Biochemist: The target is a DUF1090 domain-containing protein from Colwelliaceae: MSNISNKFLTVPTMTLVGVLFFAWSTSAIASSSCTKLKGCEKKVCEIENQRIIANKHDNKPKVTRLTNALEKVKEQCTNDGLKAELIEDIAEAKTAVTEYEADLNKAVKQKDSDKIFKYKAKIKDKKRKIKQLQKKLSVLD

The starting nanobody, numbered sequentially along its chain, is: EVQLVESGGGLVQAGGSLRLSCVASGIGSFGGRVAWYRQPPGNERDWVATIRGSTPTFADSVKGRFTVSRDNAKNTLYLQMNSLEPEDTATYYCWDRGNNIWGQGTLVTVSS

Structural biologist: All the structures and binding outcomes here are computed predictions, with nothing measured in an assay.

Biochemist: What's the verdict on the binder mutation Asn100→Ser: tighter, looser or the same?

Structural biologist: About the same, as predicted, so the starting design stays the parent. In CDR3, Asn100 hydrogen-bonds to the target's Thr78 and Gln76 backbone. Serine simply rests against Gln76, suggesting those bonds add little.

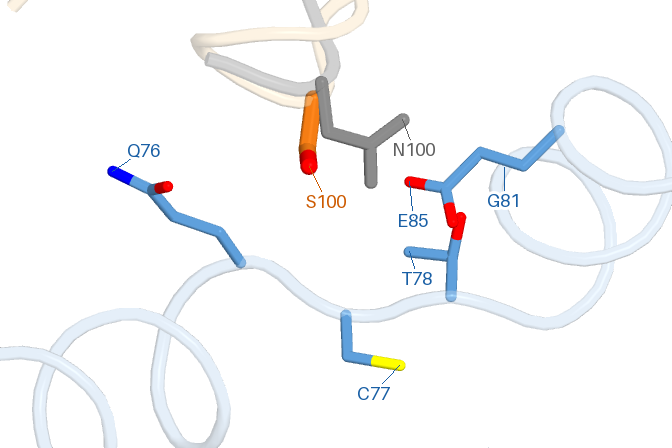
Asn100→Ser near target Gln76 and Thr78, with the old side chain gray, the new one orange and target residues blue. In every panel, a dashed line is a polar contact in that particular model; a bond that most other predictions lack is treated as absent in the text.

Biochemist: Is binding impaired by combining Arg33→Asp, Arg52→Met, Arg97→Phe and Asn100→Met?

Structural biologist: Yes, predicted binding is severely impaired, with no reliable placement of the binder. The parent's three arginines, one in each CDR, form salt bridges across the target's Glu88, Asp89 and Glu92. Removing them and adding an acid probably spoils the charge match, though no single mutation can be blamed.

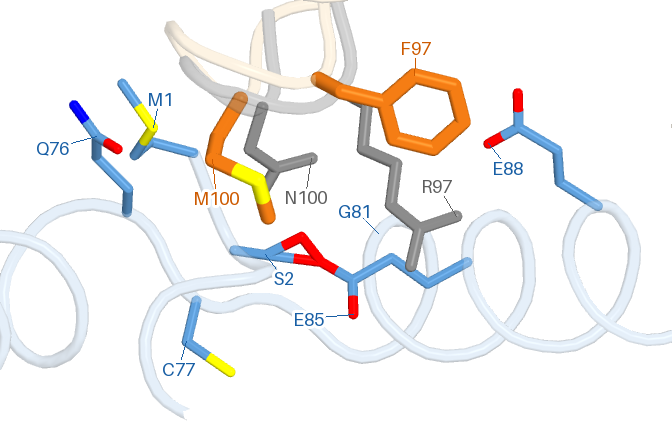
Arg97→Phe and Asn100→Met, overlaid on the parent's pose near target Gln76, Glu85 and Glu88.

Biochemist: Before I order Thr50→Glu, does it hurt binding?

Structural biologist: Yes, modelled binding suffers badly. Thr50 in CDR2 sits against the target's Glu88 and hydrogen-bonds to it. The variant has no dependable pose, plausibly because glutamate would force two negative charges together.

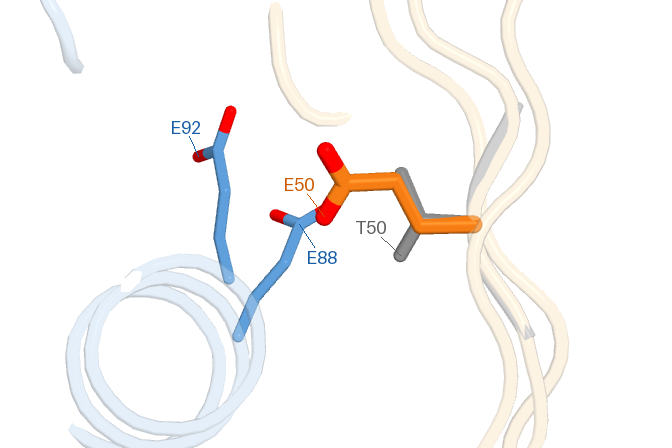
Thr50→Glu, overlaid on the parent's pose beside target Glu88 and Glu92.

Biochemist: Tell me plainly whether Thr55→Arg helps or harms.

Structural biologist: It helps predicted binding, and this variant becomes the parent. Thr55 in CDR2 has no stable partner, whereas arginine lies along the target's Thr95, Ala96 and Glu99, forming a salt bridge with that glutamate. Its length and charge seem to suit this acidic helix. The binder also shifts: its Tyr37 trades a hydrogen bond to the target's Ala84 backbone for one to Glu88.

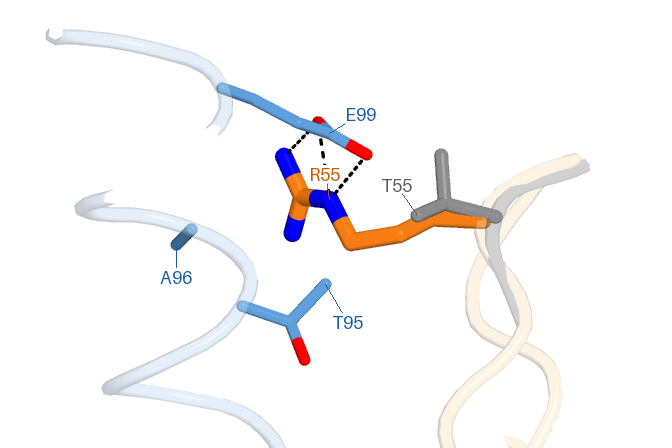
Thr55→Arg beside target Thr95, Ala96 and Glu99, with the old binder overlaid on the new pose.

Biochemist: Is the Asn100→Gln variant worse at binding than this parent?

Structural biologist: Yes, it is predicted to be worse. Asn100 now has no steady contact, while glutamine reaches the target's Gln76 and hydrogen-bonds to Glu85. However, the pose moves and binder Arg33 loses its salt bridge to target Glu88, which may outweigh the gain.

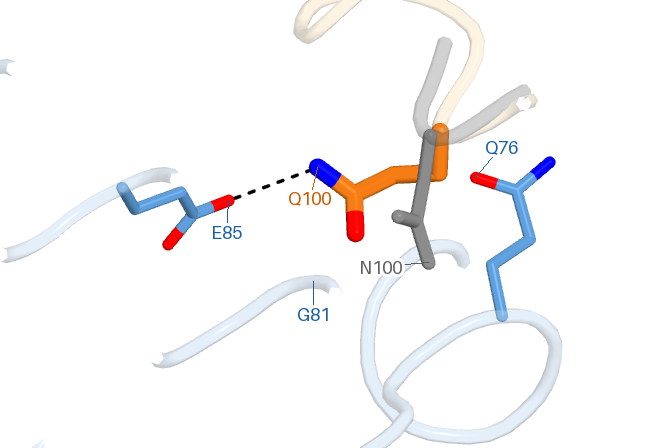
Asn100→Gln near target Gln76, Gly81 and Glu85, with the old binder overlaid on the new pose.

Biochemist: Briefly, what do Arg33→Lys, Gly98→Phe, Asn99→Glu and Asn100→Gln do together?

Structural biologist: They improve computed binding, and all four carry forward. Lys33 keeps the bridges to target Glu88, Asp89 and Glu92. In a previously unengaged stretch of CDR3, Phe98 leans on target Arg65, Glu99 grazes the surface, and Gln100 hydrogen-bonds to target Lys43 while contacting Ala69 and Val73. The wider footprint may explain the group's gain. Notice that the same glutamine finds different partners in this context.

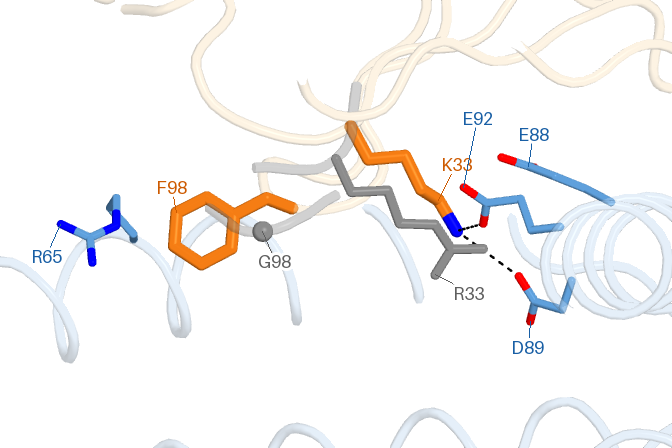
Arg33→Lys and Gly98→Phe with target Arg65, Glu88, Asp89 and Glu92.

Biochemist: Your verdict on Pro56→Lys: tighter, looser or the same?

Structural biologist: Tighter in the prediction, making this the parent. Either residue at this CDR2 position only brushes target Thr95, and binder Lys33 loses its bridge to target Glu88, so the contacts don't explain the improvement.

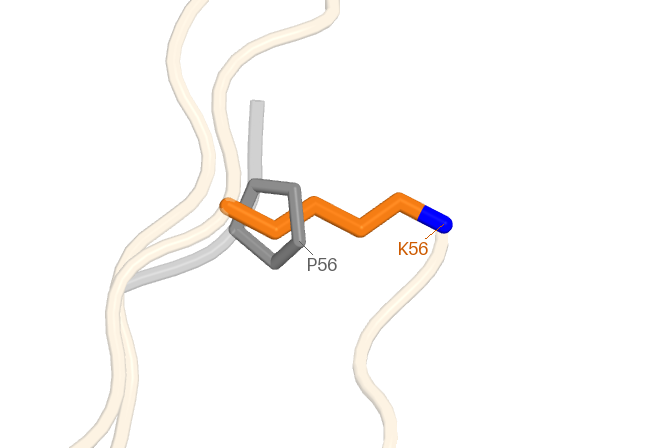
Pro56→Lys, with no target residue close enough to draw.

Biochemist: Does Arg52→His impair binding?

Structural biologist: No, predicted binding is roughly preserved, and the parent keeps Arg52. Histidine still touches target Glu92, with a hydrogen bond replacing the salt bridge. Binder Arg55 picks up a bridge to that same glutamate, which may compensate.

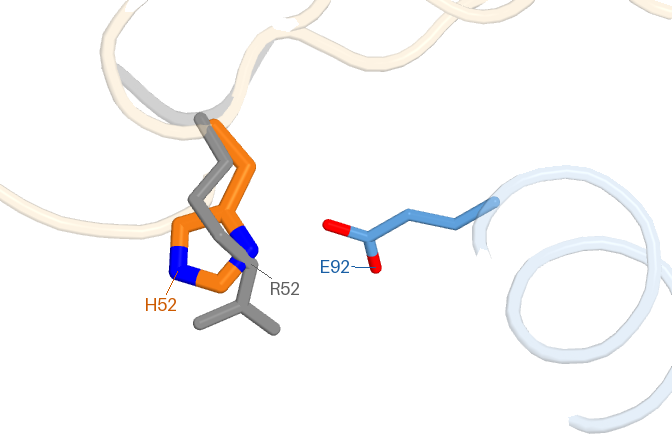
Arg52→His beside target Glu92.

Biochemist: Before Arg55→Asn goes on the order sheet, does it hurt?

Structural biologist: Yes, binding is expected to suffer. The short, neutral asparagine hardly reaches target Glu99, giving up arginine's salt bridge there and its packing against Thr95 and Ala96. That supports a need for reach and positive charge.

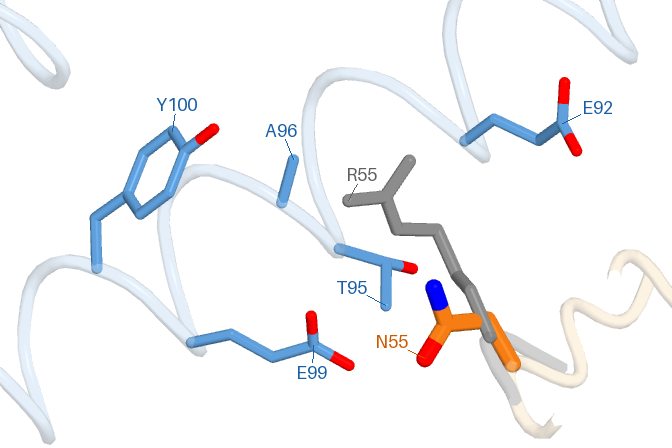
Arg55→Asn near target Thr95, Ala96 and Glu99.

Biochemist: Plainly, do Lys33→Asn, Arg55→Phe and Glu99→Lys together help or harm the binder?

Structural biologist: They harm predicted binding greatly, leaving no trustworthy pose. All three parent residues form salt bridges: Lys33 with target Asp89 and Glu92, Arg55 with target Glu99, and the binder's own Glu99, by now, with target Arg65. Neutralizing two charges and reversing the third probably undoes that pairing.

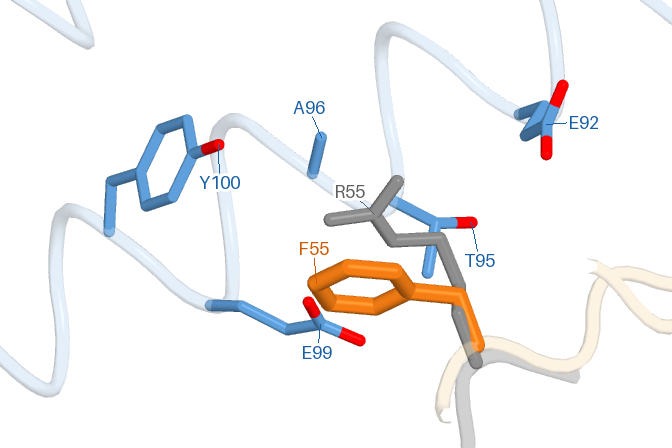
Arg55→Phe, overlaid on the parent's pose near target Thr95, Ala96 and Glu99.

Biochemist: Is the variant with Lys33→Arg, Arg97→Ile, Phe98→Gln and Ile101→Val worse than the parent?

Structural biologist: Yes, far worse by prediction, and its placement is uncertain. In the parent, Arg97 bridges to target Glu88 and Asp89, Phe98 rests on target Arg65, and Ile101 meets target Lys72. Since earlier designs accommodate Arg33, the combined CDR3 changes seem the likelier cause, but none is isolated.

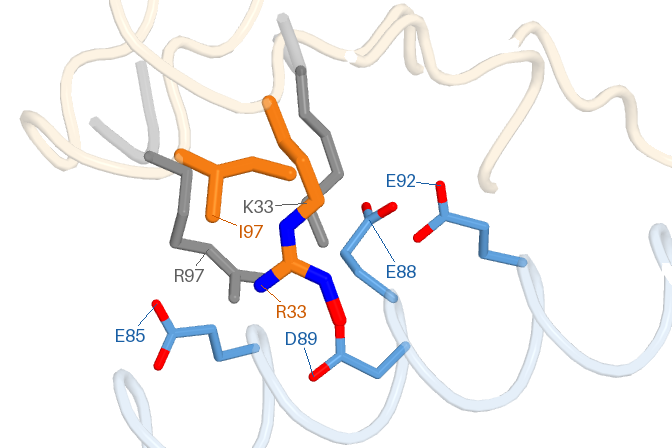
Lys33→Arg and Arg97→Ile with target Glu85, Glu88, Asp89 and Glu92.

Biochemist: In brief, how do Trp95→Lys, Arg97→Asn and Ile101→Gln affect binding?

Structural biologist: They improve it in the model, and this variant becomes the parent. Trp95 in CDR3 only skims target Glu85, whereas lysine forms a salt bridge with it, despite lying near the target's positive Lys43. Asn97 gives up arginine's bridges, and Gln101 scarcely meets target Lys72. Meanwhile, binder Lys33 regains target Glu88, and Phe98 extends onto target Lys62 and Leu66. Together these gains apparently outweigh the losses, so Arg97 is dispensable in this setting.

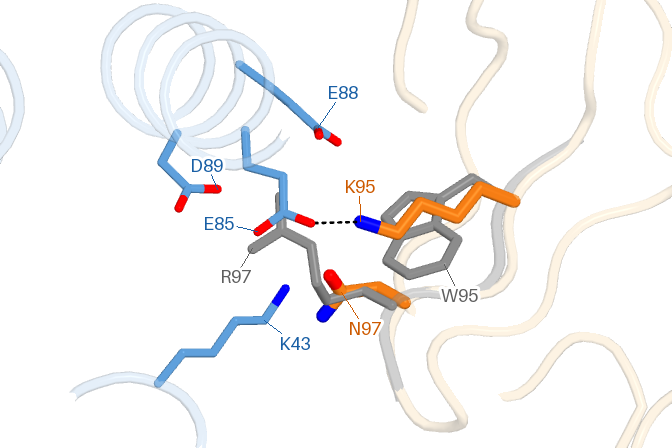
Arg97→Asn and Trp95→Lys with target Lys43, Glu85, Glu88 and Asp89.

Biochemist: Tighter, looser or the same with Thr57→Glu, Glu99→Asn, Gln100→Arg and Gln101→Ile?

Structural biologist: Much looser, the prediction says, with no convincing pose. Thr57 in CDR2 contacts target Ala91 and Glu92 and hydrogen-bonds to Thr95, so an acid there may be repelled. Binder Glu99's bridge to target Arg65 is removed, and Arg100 puts a positive charge where glutamine bonds to target Lys43. Any of these could contribute.

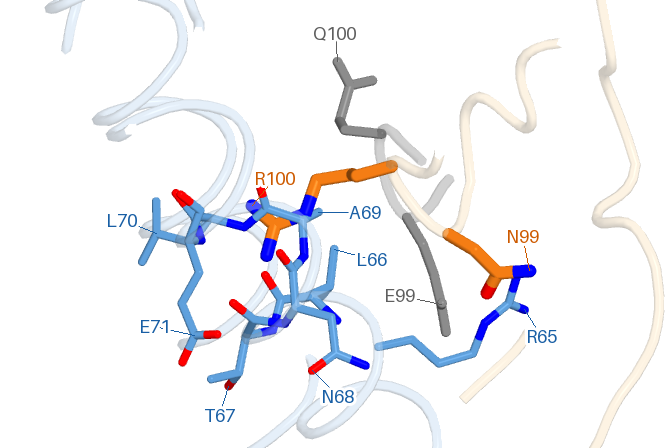
Gln100→Arg and Glu99→Asn, overlaid on the parent's pose near target Arg65, Asn68 and Ala69.

Biochemist: Is binding impaired by Gly28→Gln?

Structural biologist: Yes, computed binding is impaired. Gly28 in CDR1 lightly touches target Arg65, and glutamine finds no lasting partner. The contacts explain little, although the loop may favor glycine's small size or flexibility.

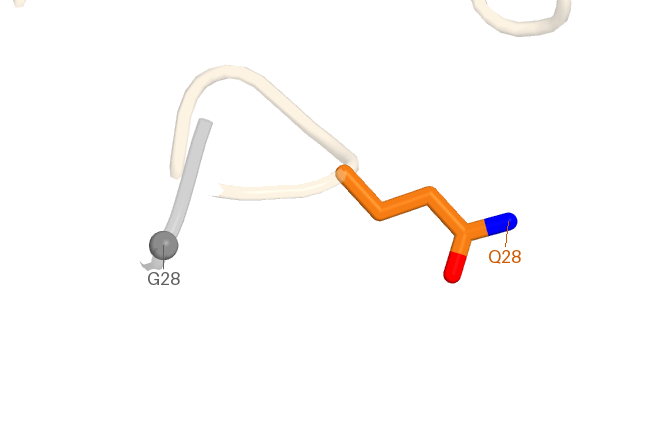
Gly28→Gln, with the old binder overlaid on the new pose and no target residue near enough to draw.

Biochemist: Before I order Lys33→Tyr, Arg52→Ile and Gln101→Ile together, do they hurt binding?

Structural biologist: Yes, predicted binding suffers heavily, and no reliable complex emerges. Binder Lys33 bridges to target Glu88, Asp89 and Glu92, and Arg52 also pairs with Glu92, while Gln101 makes little contact. Losing both positive charges from that acidic patch is the likeliest explanation.

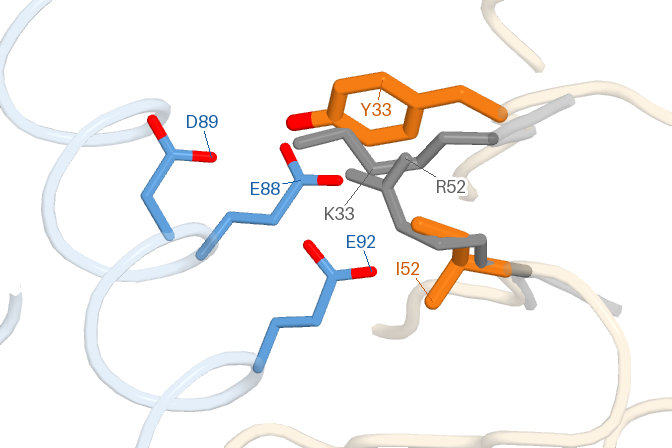
Lys33→Tyr and Arg52→Ile, overlaid on the parent's pose beside target Glu88, Asp89 and Glu92.

Biochemist: Tell me plainly whether combining Ser29→Leu, Arg55→Lys and Phe98→Ser helps or harms.

Structural biologist: It harms modelled binding. Leu29 in CDR1 loses serine's faint touch on target Arg65. Lys55 keeps the bridge to target Glu99 but packs only against Thr95. Ser98 lacks phenylalanine's packing across target Lys62, Arg65 and Leu66, and binder Glu99 loses its bridge to Arg65. Reduced packing plausibly matters, though the individual effects can't be separated.

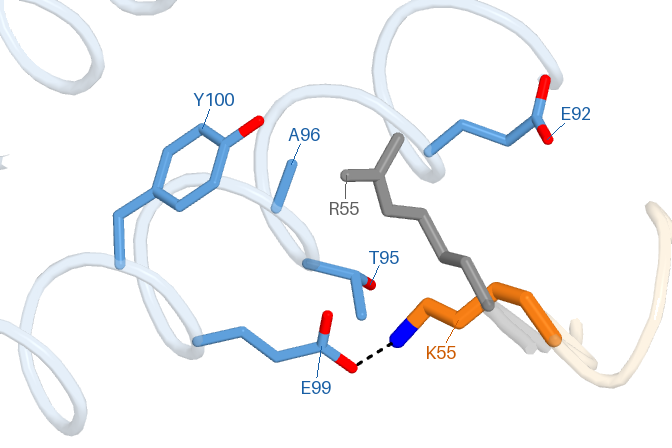
Arg55→Lys near target Thr95, Ala96 and Glu99.

Biochemist: Which design is best overall?

Structural biologist: The current parent, which is predicted to bind far better than the start. It carries Arg33→Lys, Thr55→Arg, Pro56→Lys, Trp95→Lys, Arg97→Asn, Gly98→Phe, Asn99→Glu, Asn100→Gln and Ile101→Gln.

Its sequence is: EVQLVESGGGLVQAGGSLRLSCVASGIGSFGGKVAWYRQPPGNERDWVATIRGSRKTFADSVKGRFTVSRDNAKNTLYLQMNSLEPEDTATYYCKDNFEQQWGQGTLVTVSS

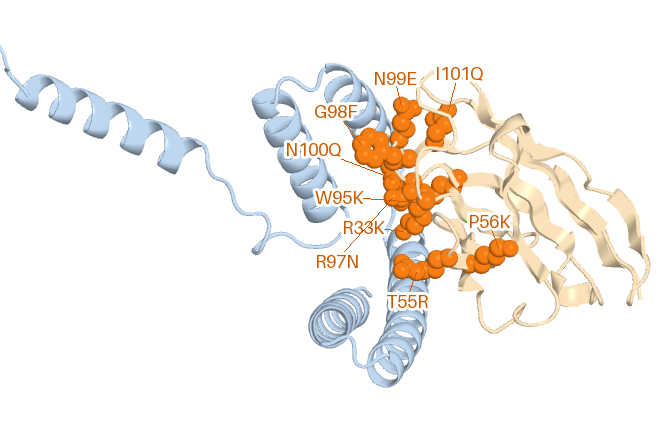
The whole final complex, with the target pale blue, the binder pale orange and side chains that differ from the start as orange spheres.

Biochemist: So what does this target want from a binder?

Structural biologist: The predictions favor positive side chains along the target's acidic helix, from Glu85 to Glu99. The binder supplies Lys33, Arg52, Arg55 and Lys95. The clearest case is position 55, where long, charged arginine beats threonine and asparagine, while position 52 also accepts a hydrogen-bonding histidine. Binder Tyr37, Thr50 and Thr57 add neutral hydrogen bonds along that helix, and Trp47 adds packing. Lys56 is favored too, for no evident structural reason.

The target's more basic neighboring surface appears to suit a different mix in CDR3: aromatic Phe98 against target Lys62, Arg65 and Leu66, an acid at binder position 99 for Arg65, and neutral Gln100 for target Lys43. Those preferences rest on grouped mutations, so they are less certain.

The predictions argue against an acid at binder position 50, glutamine in place of Gly28, and combinations that strip several positive charges from the face meeting the acidic helix.